Client: The target is the AP2-like integrase N-terminal domain-containing protein from Pseudoflavonifractor sp. An85.

Target sequence: MAVMDGEGSVTWITVEYDIGNREWEARCEGRAFRYPLDRCASESTAARKALRERYHSEGLRVKVDRLESHKHHGRDLWDFKARFHVR

Starting nanobody: QVQLVESGGGVVQAGGSLRLSCAASGSTDGIIYYAWYRQAPGNVRRLVAAISGDGTKTNYEDSVRGRFTISRDNAENTVSLQMNSLKPEDTAIYYCNVLYHDEEIGDSVQSWGQGTQVTVSS

In silico complex, binder last:
């Protein structure tokens, strides 16, 4: 899922707001993470947390360098393109 | 930014009804949900009901399910809470809340109203 180039790694995260559970659901590289609204204020924070947790589960730490977002029309769903480095 | 103004609170007898309204103004295009919270004296603020920005999904606290109805008016950017079969334990300050995507910030934020008092006497 992650793509390497000369400026680090690139991956994609989707984030959706689940009104029924009052949670953000973020999906990163085949795994889903849920963050309650009262502990995660926004979709971009959810995306960053999911990327960090995705790699932390494999013993790796990441630095998120840049996020770019696109909101799907008519849905509380965002695609994020993340540029990051594994440390 | 989104500003919120609540109205419709008051004093009512147990078994009675009230309708709360909340008018949203400002940058309302990115609203993810409207919600009503309430706070009784000495307690934390708790969710009562929420409705998605497109009006297709709702969520209710168990103690109000079947008695309260959240609805929205798309044309006037208002959300309402119809409260029927009111009980003394419904006494609280009721707050309007929105979660919205702010284009200038590039992220979502919450806004809150000032609150409106509902008092249910036995």
């Amino acid at each position: 899922m992650a793509v390497m180039d000369g400026e680090g790694s690139v991956t994609w995260i989707t984030v959706e707001y689940d009104i029924g559970n009052r949670e953000w659901e973020a999906r990163c590289e085949g795994r889903a993470f849920r963050y309650p609204l009262d502990r995660c204020a926004s979709e971009s924070t959810a995306a960053r947390k999911a990327l960090r947790e995705r790699y932390h589960s494999e013993g790796l730490r990441v630095k998120v360098d840049r996020l770019e977002s696109h909101k799907h029309h008519g849905r509380d769903l965002w695609d994020f393109k993340a540029r990051f480095h594994v440390r | 930014q989104v500003q919120l103004v609540e109205s419709g609170g008051g004093v009512v007898q147990a078994g009675g009804s009230l309708r709360l309204s909340c008018a949203a103004s400002g940058s309302t295009d990115g609203i993810i949900y409207y919600a009503w919270y309430r706070q009784a004296p000495g307690n934390v603020r708790r969710l009562v009901a929420a409705i998605s920005g497109d009006g297709t999904k709702t969520n209710y606290e168990d103690s109000v399910r079947g008695r309260f109805t959240i609805s929205r008016d798309n044309a006037e950017n208002t959300v309402s809470l119809q409260m029927n079969s009111l009980k003394p334990e419904d006494t609280a300050i009721y707050y309007c809340n929105v979660l919205y995507h702010d284009e200038e910030i590039g992220d979502s934020v919450q806004s809150w109203g000032q609150g409106t008092q509902v008092t249910v006497s036995s």

Consultant: All the structures and binding outcomes discussed here are computed predictions, not measurements.

Client: Numbering each chain sequentially, what happens when the nanobody's Ile32 is changed to Arg?

Consultant: Ile32, in CDR1, rests against the target's Tyr17, Asp76 and Trp78. The substitution is predicted to be deleterious. Arg forms salt bridges with target Glu43 and Asp76 and still lies against Trp78, but it loses Tyr17. The new charge pairs probably do not make up for removing a compact hydrophobic side chain from this aromatic patch.

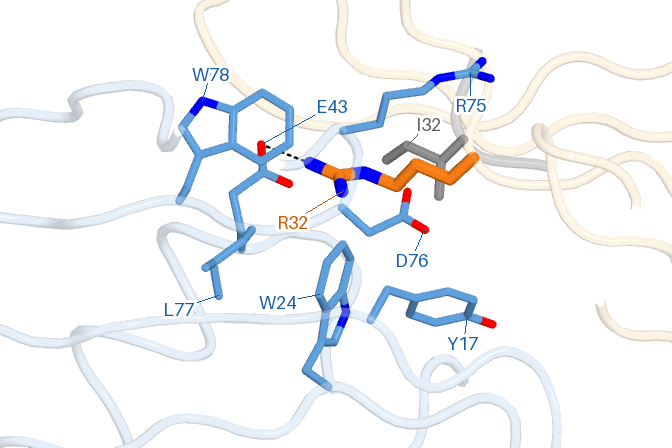
Ile32 to Arg near target Tyr17, Glu43, Asp76 and Trp78, with the old side chain gray, the new one orange and target residues blue. Dashes in these pictures mark polar contacts in a single prediction; the discussion ignores those that don't recur across predictions.

Client: What about Ser52 to Arg together with Lys57 to Ile?

Consultant: Both are in CDR2, where Ser52 grazes the target's Ile19 and Lys57 leans on it. Predicted affinity falls. Ile57 keeps the Ile19 contact, while Arg52 only skims target Ile19, Gly74 and Asp76. A bulky charge without a firm partner may be costly, but the effects of the two substitutions cannot be separated.

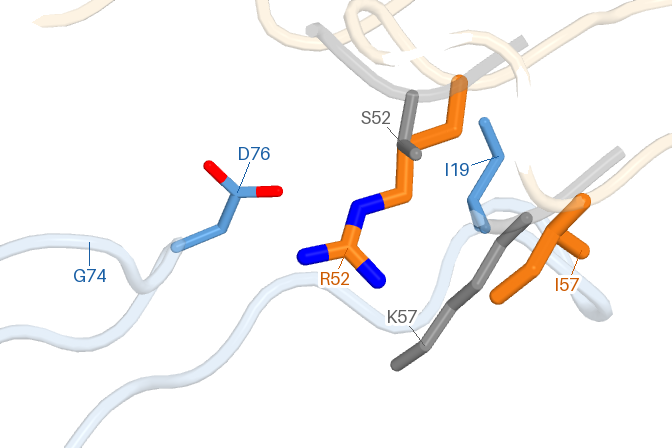
Ser52 to Arg and Lys57 to Ile, with target Ile19, Gly74 and Asp76.

Client: How does Ile51 to Val fare?

Consultant: This CDR2 residue has only marginal contact with target Ile19. The change is predicted to be neutral. Val is just as peripheral, so the missing carbon seems to matter little. The starting design remains the parent sequence.

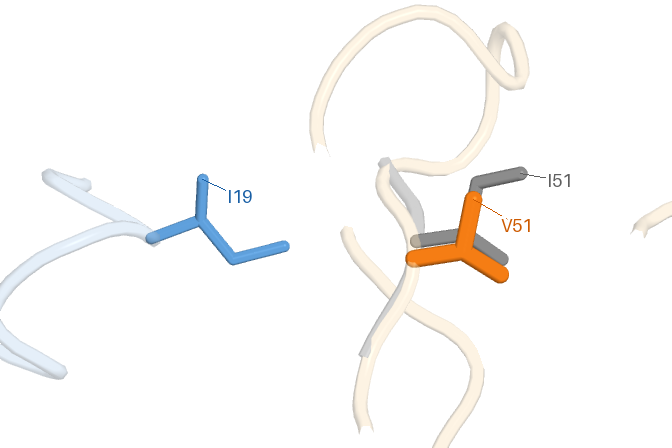
Ile51 to Val beside target Ile19.

Client: And Val109 to Ile with Gln110 to Thr?

Consultant: In CDR3, Val109 has no lasting contact with the target, and Gln110 just brushes its Leu37. The calculation disfavors this variant. Neither new residue engages the target steadily, and the loss of so faint a contact hardly explains the result.

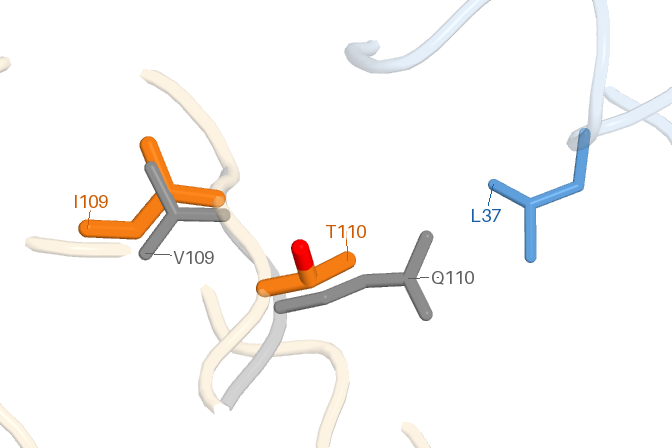
Val109 to Ile and Gln110 to Thr, with target Leu37.

Client: What does Asp107 to Lys do?

Consultant: Asp107, in CDR3, hydrogen-bonds to the target's Ser42 and Ser44 and to the Ser44 backbone, while sitting near the like charge of target Glu43. The modelled interaction gets much weaker, and the variant has no reliable placement on the target. Although Lys would complement Glu43 in charge, its long side chain cannot accept hydrogen bonds, which probably matters more here.

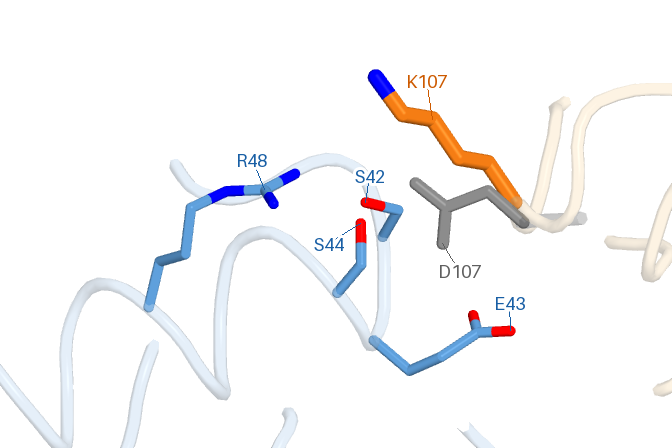
Asp107 to Lys, overlaid on the parent's pose, with target Ser42, Glu43, Ser44 and Arg48.

Client: What about Tyr33 to Phe?

Consultant: Tyr33, in CDR1, lies against target Tyr17 and Leu37. Predicted affinity rises, and this variant becomes the parent sequence. Phe keeps both contacts and also reaches target Ile19. Removing the hydroxyl preserves the ring, and likely spares the cost of pressing a polar group against a largely hydrophobic surface.

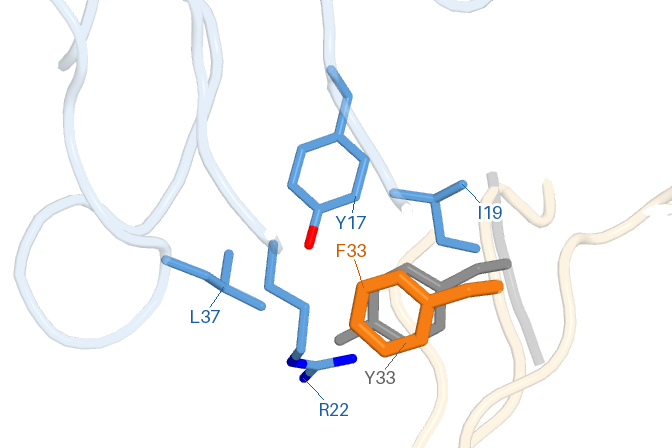
Tyr33 to Phe among target Tyr17, Ile19, Arg22 and Leu37.

Client: How does Ser108 to Lys compare with that parent?

Consultant: Ser108, in CDR3, hydrogen-bonds to target Glu43 through both its backbone and its side chain. The substitution is expected to hurt badly, and no dependable binding geometry emerges. The likely need is for a small side chain that donates a hydrogen bond at close range. Lys may simply not fit, despite its attractive charge.

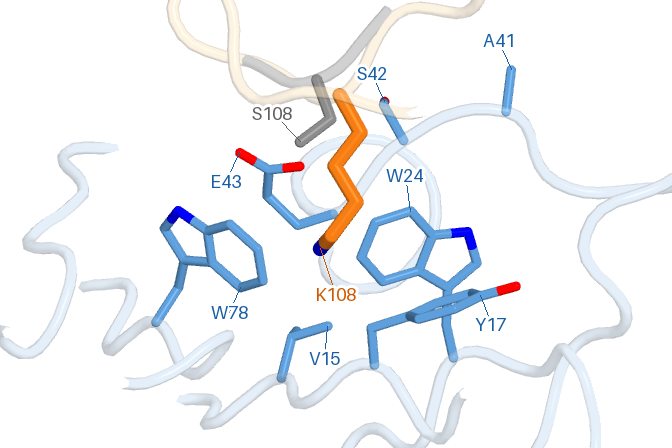
Ser108 to Lys, overlaid on the parent's pose, with target Tyr17, Trp24, Glu43 and Trp78.

Client: What comes of Asp29 to Ser plus Asn59 to Gln?

Consultant: Asp29, in CDR1, makes no persistent target contact, while Asn59, in CDR2, hydrogen-bonds to the backbone of target Gly20. The pair is favored by the calculation, and both are carried forward. Gln59 keeps that bond and also lies against target Arg22, whereas Ser29 stays unengaged. The longer reach of Gln is a plausible cause, though this variant alone cannot assign the credit.

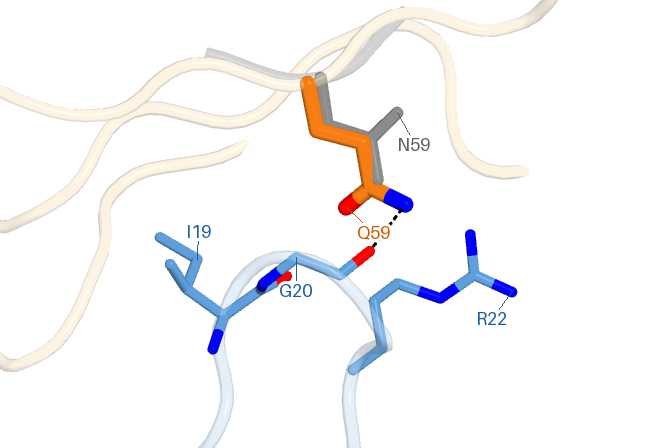
Asn59 to Gln with target Ile19, Gly20 and Arg22.

Client: And Phe33 to Val combined with Asp107 to Lys?

Consultant: Phe33 covers target Tyr17, Ile19 and Leu37, and Asp107 bonds to target Ser42 and Ser44. Predicted affinity falls sharply, with no trustworthy arrangement of the complex. Lys107 alone is strongly disfavored in the starting design and could account for this, so the variant says little about Val33.

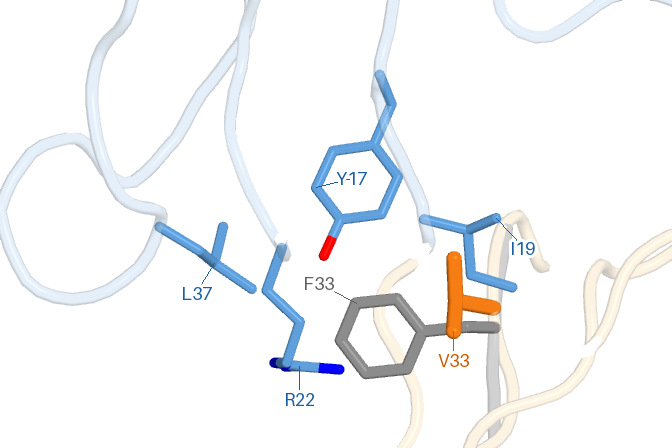
Phe33 to Val among target Tyr17, Ile19, Arg22 and Leu37.

Client: What if Phe33 to Leu is paired with Gln110 to Arg?

Consultant: Phe33 has those same hydrophobic partners, and Gln110 lightly touches target Leu37. This combination is predicted to be strongly deleterious. Leu33 gives up all of the ring's partners and meets target Arg22 instead. Arg110 rests on Leu37 and forms a salt bridge with target Asp38, but the nanobody's Gln59 loses its bond to target Gly20. Losing the aromatic packing may outweigh the gains, although either substitution could be responsible.

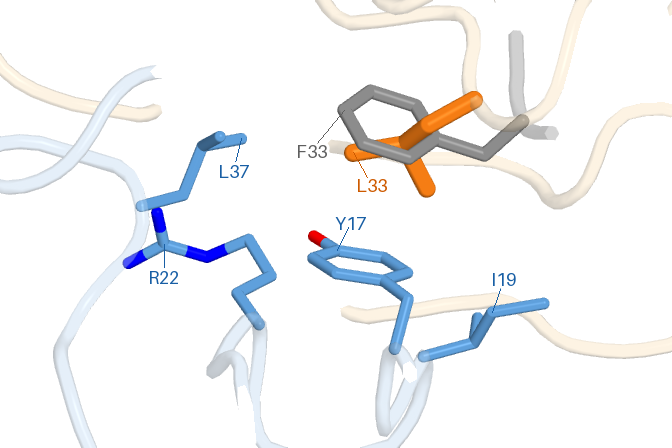
Phe33 to Leu with target Tyr17, Ile19, Arg22 and Leu37.

Client: How about Asp107 to Ser?

Consultant: Asp107 holds the side chains of target Ser42 and Ser44 and the backbone of the latter. The calculation strongly disfavors Ser and cannot place the variant with confidence. Since Ser is small and uncharged, bulk and positive charge cannot be the only problems at this position. A short hydroxyl probably cannot span the partners that a carboxylate reaches.

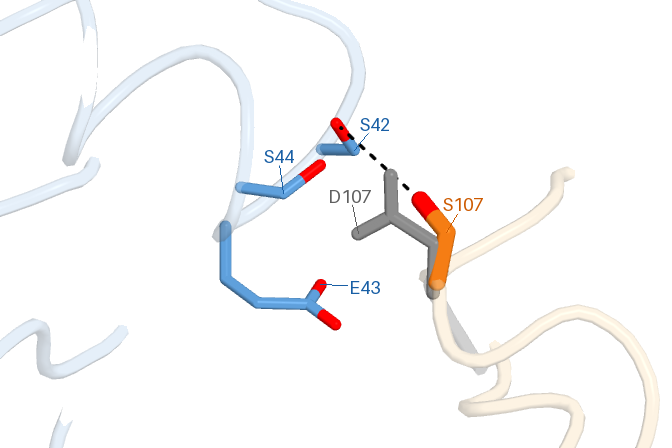
Asp107 to Ser beside target Ser42, Glu43 and Ser44.

Client: What does Ala50 to Leu do?

Consultant: Ala50, in CDR2, has no consistent contact with the target. The modelled interaction gets stronger, so Leu50 joins the parent sequence. It reaches target Ile19, apparently filling a space that a methyl group leaves open. Other contacts adjust too. The nanobody's Gln59 now hydrogen-bonds to the Ile19 backbone and to target Arg22, which it previously only rested against, and its His101 gains a hydrogen bond to target Trp78.

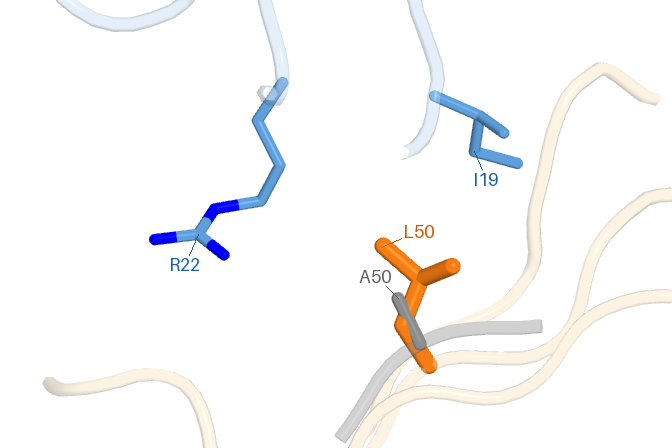
Ala50 to Leu near target Ile19 and Arg22.

Client: With Leu50 in place, how does Asp107 to Lys fare?

Consultant: Asp107 still bonds to target Ser42 and Ser44, close to Glu43. The substitution is again expected to hurt greatly. This time Lys can be placed, but it merely lies against Ser42, with none of Asp's hydrogen bonds. Better packing elsewhere does not appear to compensate for them.

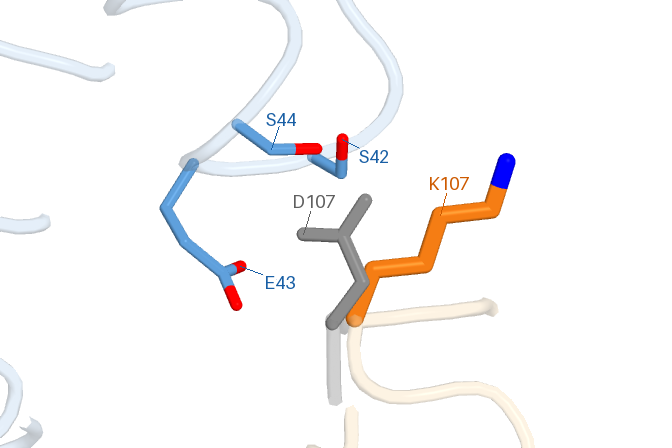
Asp107 to Lys beside target Ser42, Glu43 and Ser44.

Client: What about the reversal, Gln59 to Asn?

Consultant: In this parent, Gln59 bonds to the target's Ile19 backbone and Arg22. Predicted affinity falls. Asn returns to the backbone of target Gly20 and does not engage Arg22. This variant isolates position 59, and suggests that the extra methylene carries the amide to better partners, at least alongside Leu50.

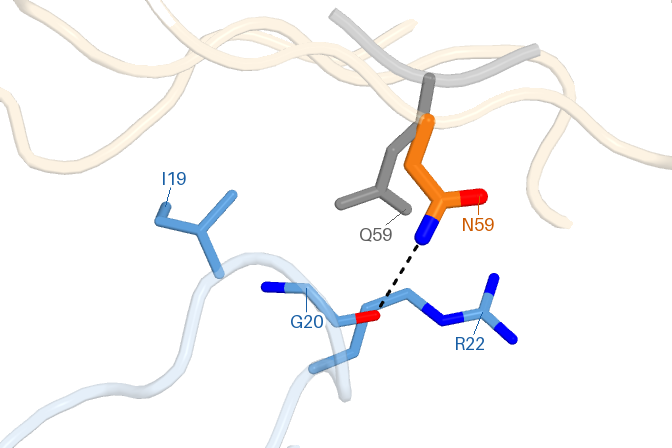
Gln59 to Asn with target Ile19, Gly20 and Arg22.

Client: And Asp107 to Asn?

Consultant: Asp107 makes its bonds to target Ser42 and Ser44 with the negative Glu43 nearby. Asn is predicted to be deleterious, though less so than Lys or Ser. It keeps the hydrogen bonds and removes the like-charge pairing, so the contacts alone do not explain the loss. A charged carboxylate may accept stronger hydrogen bonds than a neutral amide does.

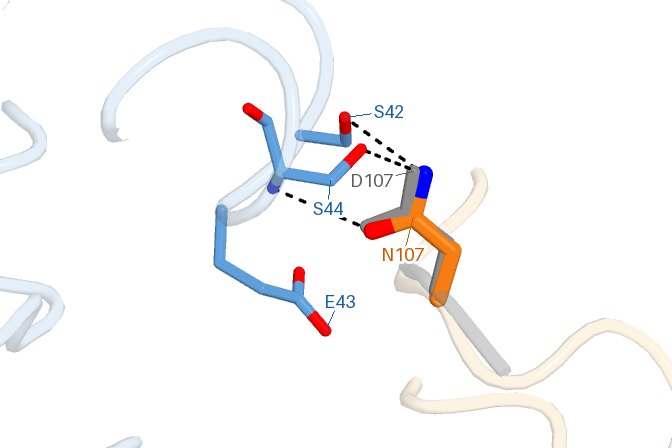
Asp107 to Asn next to target Ser42, Glu43 and Ser44.

Client: What is the prediction for Ser108 to His?

Consultant: Ser108 now nestles against target Trp24 as well as bonding to Glu43. The modelled interaction becomes far weaker, and the binding geometry is left uncertain. Like Lys, His is much larger than Ser, which points to a shortage of room between those target residues.

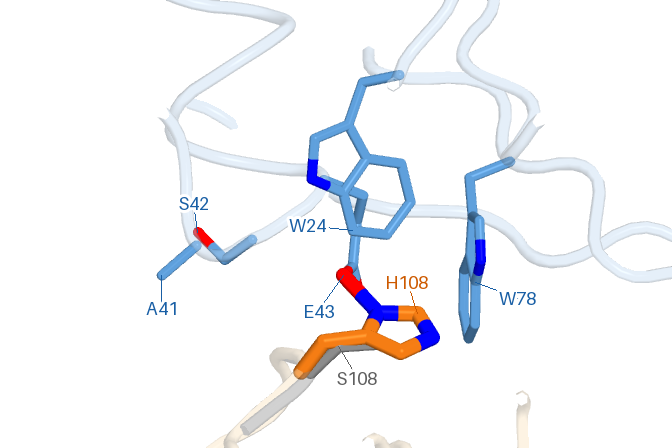
Ser108 to His among target Trp24, Ala41, Ser42, Glu43 and Trp78.

Client: How does Asp107 to Tyr turn out?

Consultant: The residue replaced is again the partner of target Ser42 and Ser44. Tyr is heavily disfavored by the calculation, with no convincing docked arrangement. Its large ring presumably cannot reproduce the compact hydrogen bonding of Asp, which stays in the parent sequence.

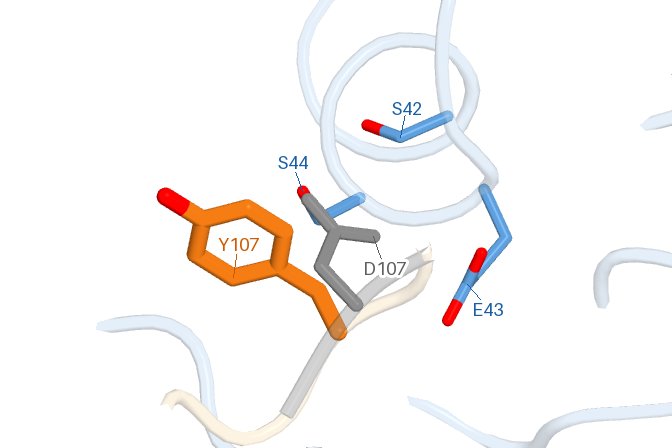
Asp107 to Tyr with target Ser42, Glu43 and Ser44.

Client: Which design is best overall?

Consultant: The one carrying Asp29 to Ser, Tyr33 to Phe, Ala50 to Leu and Asn59 to Gln. It is predicted to bind far better than the starting nanobody, and its interface is modelled with confidence.

Final sequence: QVQLVESGGGVVQAGGSLRLSCAASGSTSGIIFYAWYRQAPGNVRRLVALISGDGTKTQYEDSVRGRFTISRDNAENTVSLQMNSLKPEDTAIYYCNVLYHDEEIGDSVQSWGQGTQVTVSS

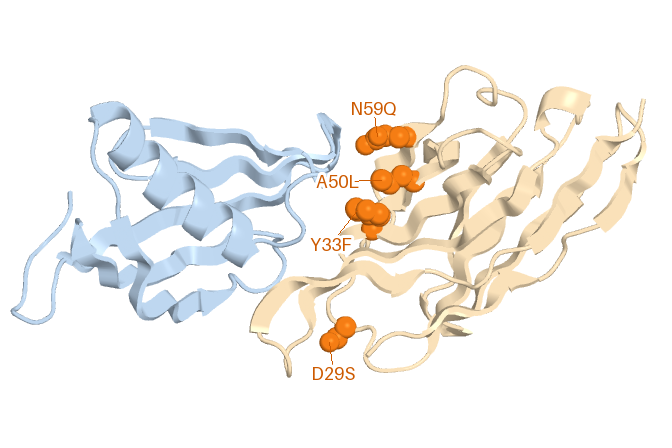
The whole final complex, with the target pale blue, the nanobody pale orange and the side chains that differ from the start as orange spheres.

Client: So what does this target want from a binder?

Consultant: The predictions favor hydrophobic side chains over the target's Tyr17, Ile19, Trp24, Leu37 and Trp78. On the nanobody, that means Ile at 32, a Phe ring at 33, and Leu at 50 to reach Ile19. Its Leu47, Leu99 and His101 also line the interface, though no variant tests them. At 59, Gln is preferred to Asn, apparently because it can bond to both the target backbone and Arg22.

Along the target's Ser42, Glu43 and Ser44, the predictions favor short, precisely placed hydrogen-bonding groups: Asp at binder position 107 and Ser at 108. Every replacement tried at either is disfavored, even the similarly shaped Asn at 107. The calculations argue against adding bulk there, and against trading packing or hydrogen bonds for a positive charge simply because an acidic target residue is nearby.